Nanobody replacements at the surface of a DUF493 domain

The surface covered by this nanobody is a patch of beta sheet, an adjoining loop rich in basic residues, and the partly helical N-terminal segment of a DUF493 domain-containing protein from the FCB group. Nothing here has been assayed: all structures and effects on binding are a model's predictions.

Target sequence: MQLDPNSTKDFFMIEGPSEIEYPCLWNFKIIGREEEHMRRAIAKIVGNSDYTLTFSNQSRHGKYRSLNLDMVVLDESHRLNIYEALRHHRSIQIVL

Starting nanobody: QVKLEESGGGSVQAGGSLRLSCAASGHLGDLEFIGWFRQVPGKEREGVARIMIDFFVRWYADSVRDRFTISQDNAKNTVYLQMNSLKLEDTAIYYCTLLSEDDDDDDHFYIVWGQGTQVTVSS

Numbering runs sequentially along each chain and follows no antibody scheme. At the start, binder CDR1 lies against the target loop from S59 to Y64, CDR2 covers the sheet, and CDR3 reaches target L3, F11, K63 and Y64. Each variant is made from and compared with the baseline, the best design so far.

The first variant combines E32N and V57I. Binder E32 forms a salt bridge with target R60, and V57 rests on target K29 and L96. Predicted affinity increases, and this becomes the baseline. The pose shifts, N32 has no lasting contact, and I57 keeps valine's partners. The larger isoleucine may fill that site better, but neither replacement is tested alone.

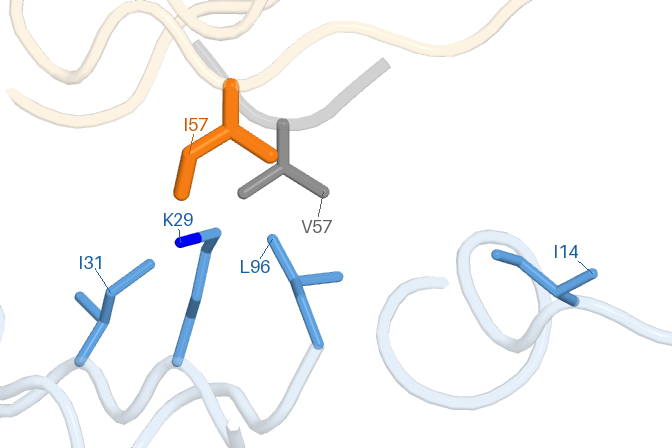
V57I beside target K29, I31 and L96, with the old side chain gray, the new one orange and target residues blue. Each close-up shows one of several predicted models, with close polar atoms joined by dashes; a bond that most other predictions lack is treated as absent in the text.

F55Y comes with D106L. Binder F55 lies against target N57, Q58, S59, Y64, R65 and S66, while D106 pairs with target R33 and K63. The variant is predicted to bind far more weakly. No reliable pose emerges, so a poorly accommodated hydroxyl and lost salt bridges are only possible causes.

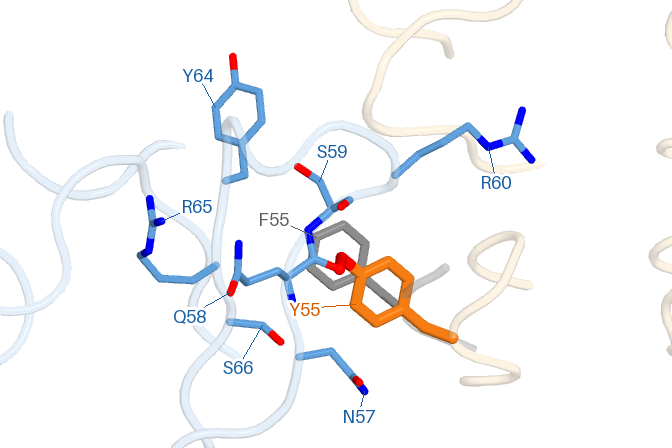
F55Y among target N57, S59, Y64 and S66.

D30G, R50K, F55K and Y110L are made together. Binder D30 hydrogen-bonds to the target loop, R50 touches target F11 and F12, F55 sits at the loop's base, and Y110 has no regular partner. Predicted binding is greatly reduced. The model cannot place the nanobody with confidence, perhaps because both D30 and F55 help locate it.

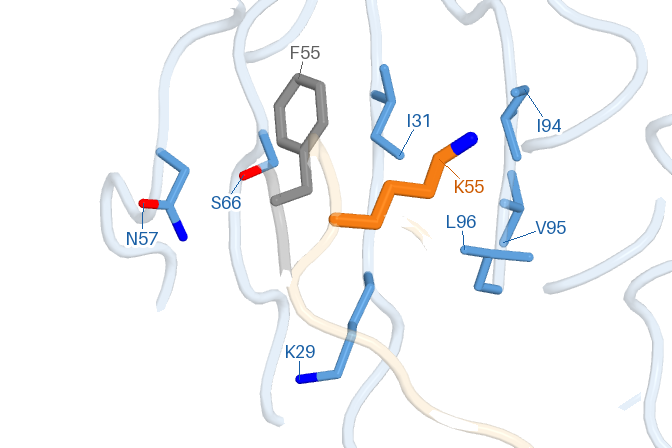
F55K, laid onto the earlier design's pose, near target K29, I31, N57 and S66.

L31Q changes a binder leucine that touches target Y64 and I94. Predicted affinity decreases. Q31 keeps these neighbors and adds a hydrogen bond to Y64, which probably does not repay the cost of taking an amide out of water.

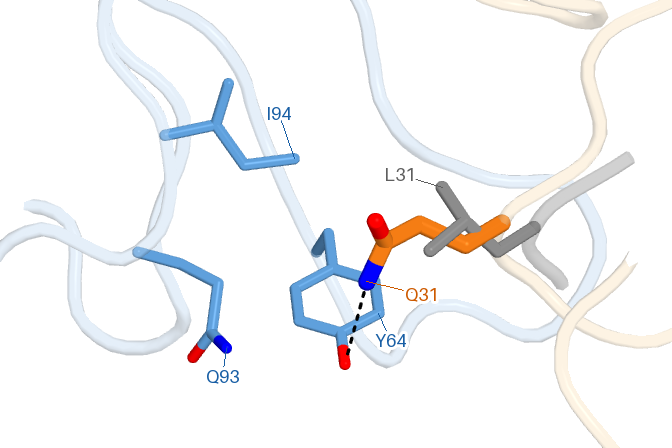
L31Q with target Y64, Q93 and I94.

L28S and D106E alter a leucine that grazes target R60 and H61 and the aspartate paired with target R33 and K63. Predicted binding is essentially unchanged, and the baseline stays. S28 makes no persistent contact, while E106 preserves the salt bridges, suggesting that either acid can serve.

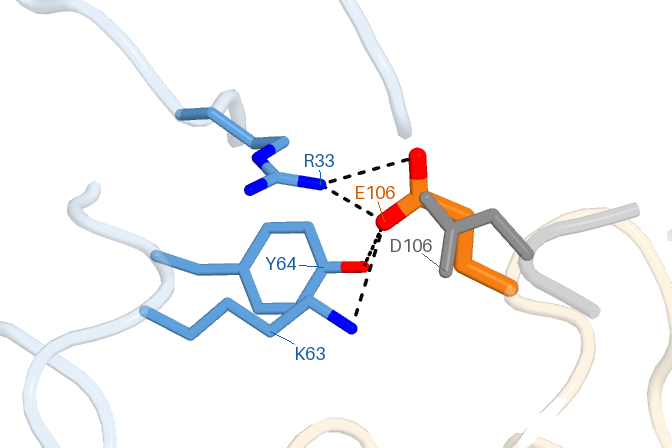
D106E with target R33, K63 and Y64.

D30E lengthens the binder acid that hydrogen-bonds to target S59 and H61 and to the backbone from H61 to K63. It is predicted to stabilize the complex and is carried forward. E30 bonds to S59 and the backbone of H61 and K63, and binder F55 gains a backbone hydrogen bond to target N57. The extra reach may let neighboring binder residues settle more comfortably.

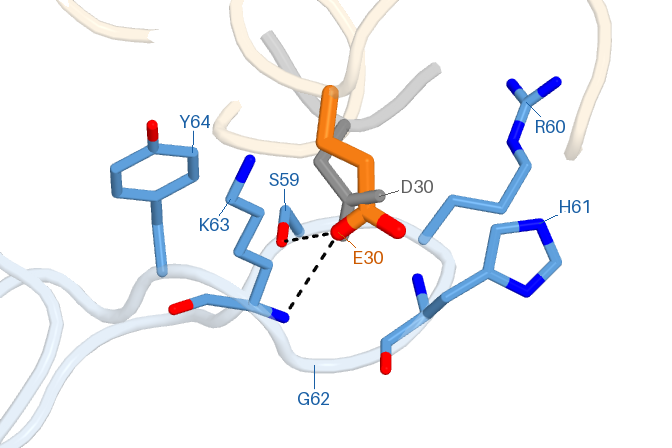
D30E at the target loop from S59 to Y64.

E101L replaces a CDR3 glutamate that hydrogen-bonds to target Y64. Predicted affinity stays about level, so the replacement is not kept. L101 meets target M1, L3 and I94, while binder D106 loses its salt bridge to target K63. New nonpolar packing appears to offset the lost polar contacts.

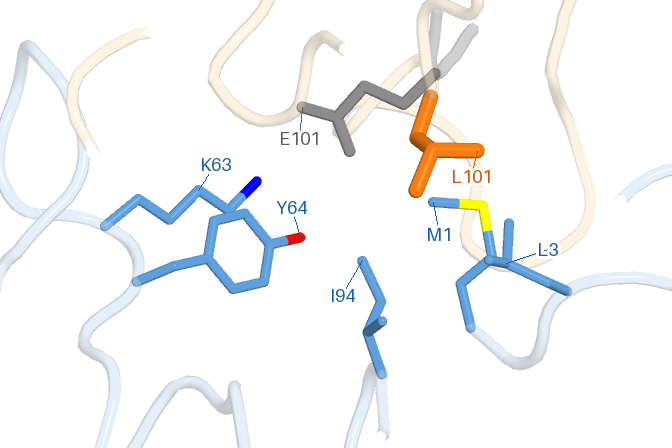
E101L among target M1, L3, Y64 and I94.

Another variant carries L31R, F33V, I57T and F109W. Binder L31 touches target Y64, F33 covers target F12, I94 and L96, I57 meets target K29 and L96, and F109 touches target F12. The set is predicted to diminish binding sharply. Its pose is uncertain; smaller or more polar side chains at binder positions 31, 33 and 57 plausibly suit this hydrophobic surface poorly.

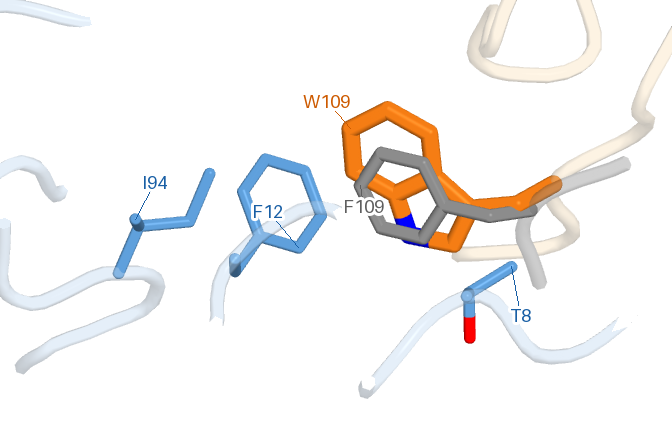
F109W in the combined variant, near target T8, F12 and I94.

F109W alone enlarges the binder ring that touches target F12. Predicted binding is about the same, and F109 stays. W109 also reaches target T8 and I94 without evident benefit. This points to the other replacements, or their combination, as the cause of the preceding loss.

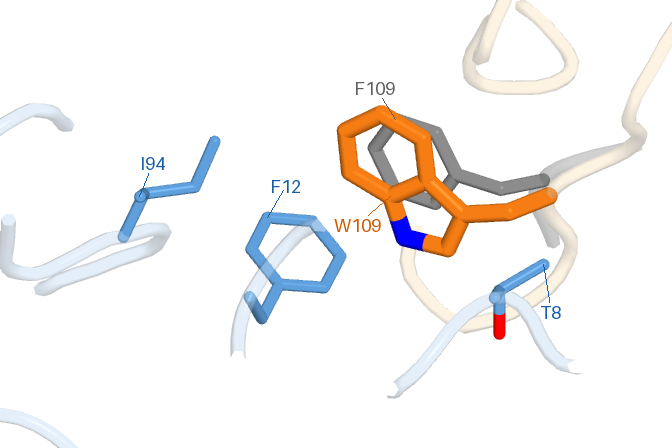
F109W alone, with target T8, F12 and I94.

F55H puts an imidazole in place of the phenyl ring lying on target N57 to S59 and Y64 to S66. Predicted affinity decreases steeply. There is no dependable pose to inspect, but the result suggests that a smaller, polar ring cannot stand in for a hydrophobic one here.

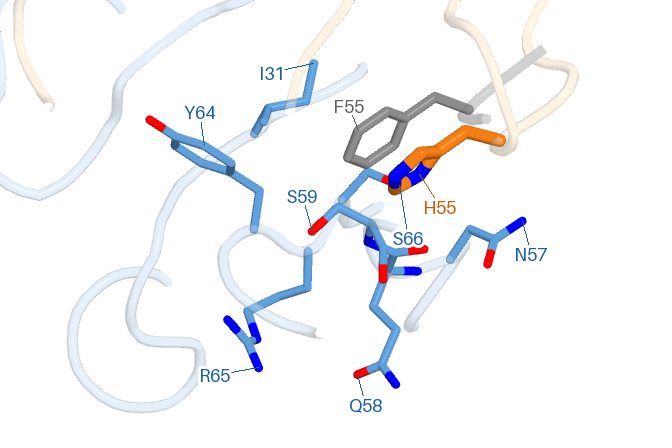
F55H among target I31, N57, Y64 and S66.

L31N, R50E, F109R and I111R are introduced at once. Binder L31 contacts target Y64, R50 bonds to the backbone of target F11, F109 meets target F12, and I111 touches target T8 and F11. The combination is predicted to destabilize the complex severely. The nanobody finds no well-defined placement, possibly because new charges face the target's hydrophobic helix.

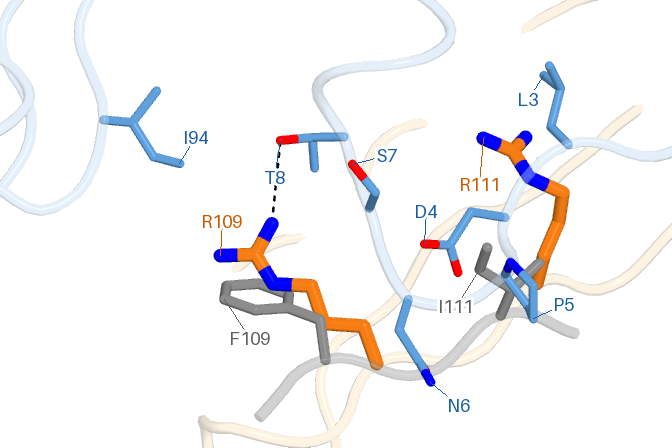
I111R and F109R near target L3, P5, T8 and I94.

R50N, I53L, W59M and H108V form the next variant. Binder R50 lies on target F11, I53 and W59 only brush target R60 and E15 respectively, and H108 lacks a stable contact. The variant is predicted to bind more tightly and becomes the baseline. N50 now touches target F12, M59 target I14 and V108 target Q2, while L53 has no steady partner. Binder framework residue F37 gains target F12 and M13. A closer fit to the N-terminal segment is a likely reason, though this comparison cannot divide the credit.

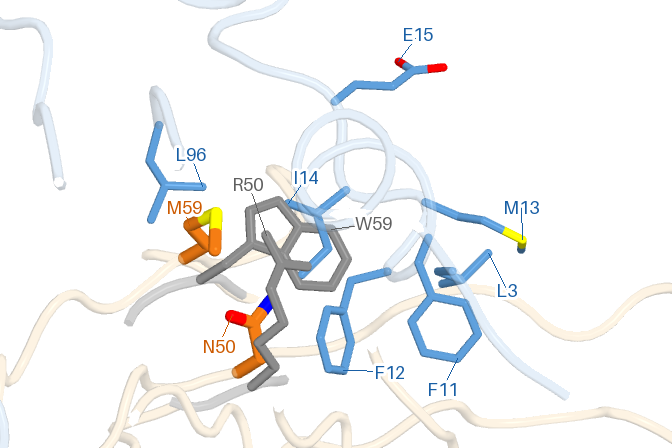
R50N and W59M beside target F11, F12, M13 and I14.

F55V puts a small branched side chain where the ring spans target N57 to S59 and Y64 to S66. Predicted binding is reduced. V55 holds N57 to S59 but no longer reaches Y64 to S66. Since valine retains a pose and histidine does not, nonpolar character seems to matter most, with size completing the fit.

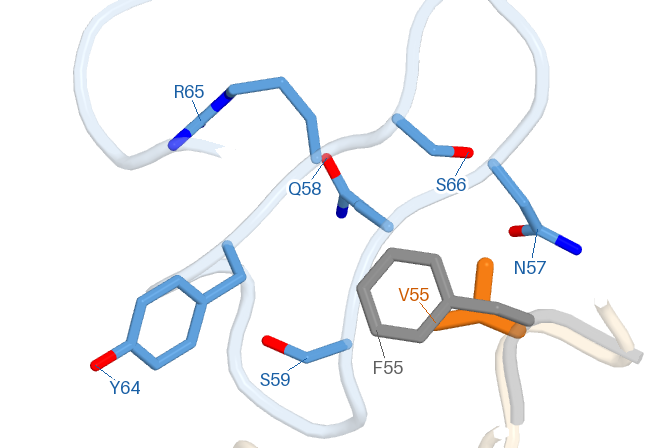
F55V with target N57 to S59 and Y64 to S66.

I111P replaces a binder residue that contacts target M1, L3 and F11 and shares a backbone hydrogen bond with M1. This is predicted to diminish binding. P111 has no lasting contact, and binder F109 loses target L3. Proline lacks an amide hydrogen and restricts the backbone, which probably disrupts pairing with the target's N-terminus.

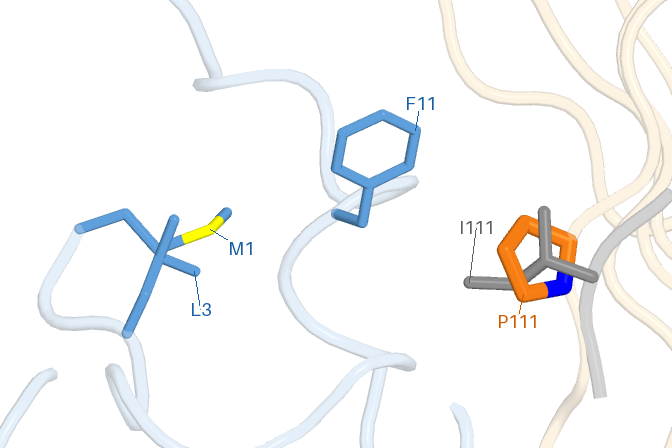
I111P with target M1, L3 and F11.

N50A, D54I, F56Q and L99R are tried together. Binder N50 touches target F12, D54 forms a salt bridge with target R60, F56 skims target N57, and L99 nestles among target L3, T8 and F12. Predicted affinity decreases greatly. A50 still meets F12, I54 moves to target Y64, Q56 has no regular contact, and R99 lies on target F11. The lost salt bridge and a charge in a nonpolar site could both contribute.

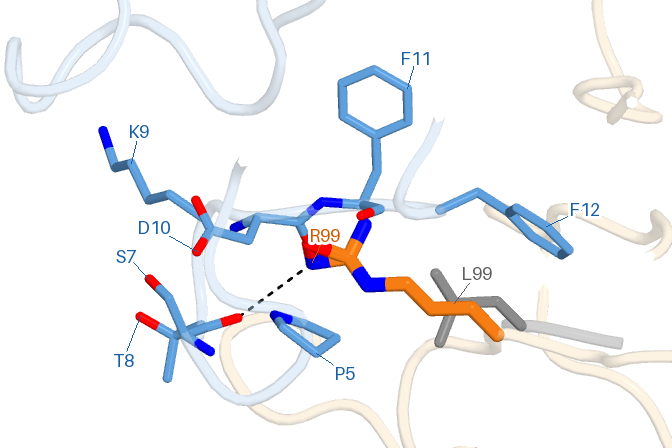
L99R near target P5, T8, F11 and F12.

M59W restores the starting tryptophan where binder methionine touches target I14. The variant is predicted to bind more weakly. W59 contacts target M13 instead and bonds to its backbone, while binder F33, F37 and F109 lose target L96, M13 and L3 respectively. This supports a role for W59M in the earlier gain, perhaps because flexible methionine disturbs the surrounding packing less.

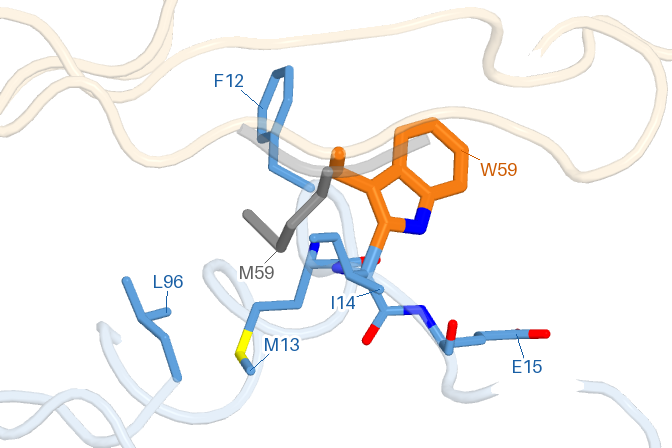
M59W beside target M13, I14 and E15.

V108S changes the binder valine resting on target Q2. Predicted binding is practically unchanged, and V108 is retained. S108 only grazes target Q2, L3 and D4, so packing at this edge seems to matter little.

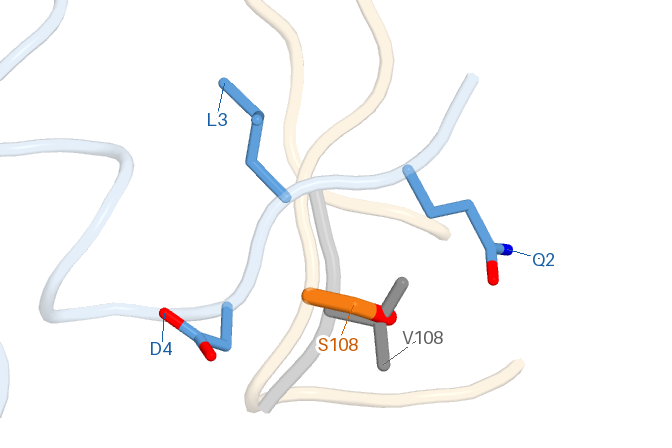
V108S with target Q2, L3 and D4.

The best design overall carries D30E, E32N, R50N, I53L, V57I, W59M and H108V. It has a confidently modelled interface and is predicted to bind far more tightly than the starting nanobody.

Final sequence: QVKLEESGGGSVQAGGSLRLSCAASGHLGELNFIGWFRQVPGKEREGVANIMLDFFIRMYADSVRDRFTISQDNAKNTVYLQMNSLKLEDTAIYYCTLLSEDDDDDDVFYIVWGQGTQVTVSS

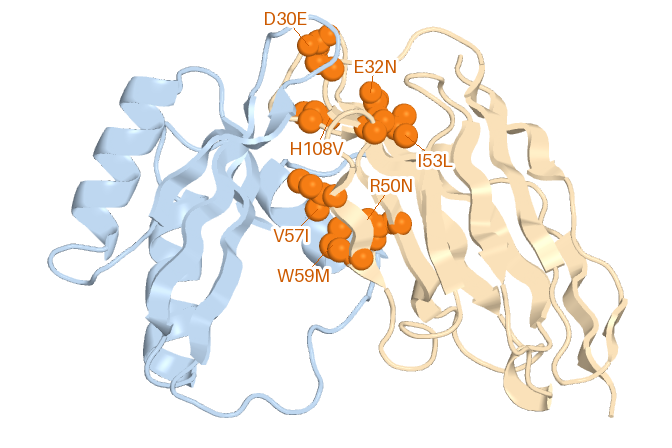
The whole final complex, with the target pale blue, the binder pale orange and side chains that differ from the start as orange spheres.

Against this target, the predictions favor hydrophobic packing bordered by acids. On the binder, phenylalanine at 55 is the clearest preference, and leucine is favored over glutamine at 31. Nonpolar F33, I57 and L99 cover the sheet and helix, although their individual contributions are not isolated. Glutamate at 30 suits the target loop, and acids at 54 and 106 complement target R60, R33 and K63. Along the target's N-terminal segment, the predictions favor methionine over tryptophan at binder position 59 and a nonpolar residue capable of backbone pairing at 111. Binder positions 28, 101, 108 and 109 tolerate some change. The predictions argue against polar or small side chains at 55, proline at 111 and, less certainly, new charges facing the hydrophobic patch around target L3, F11 and F12.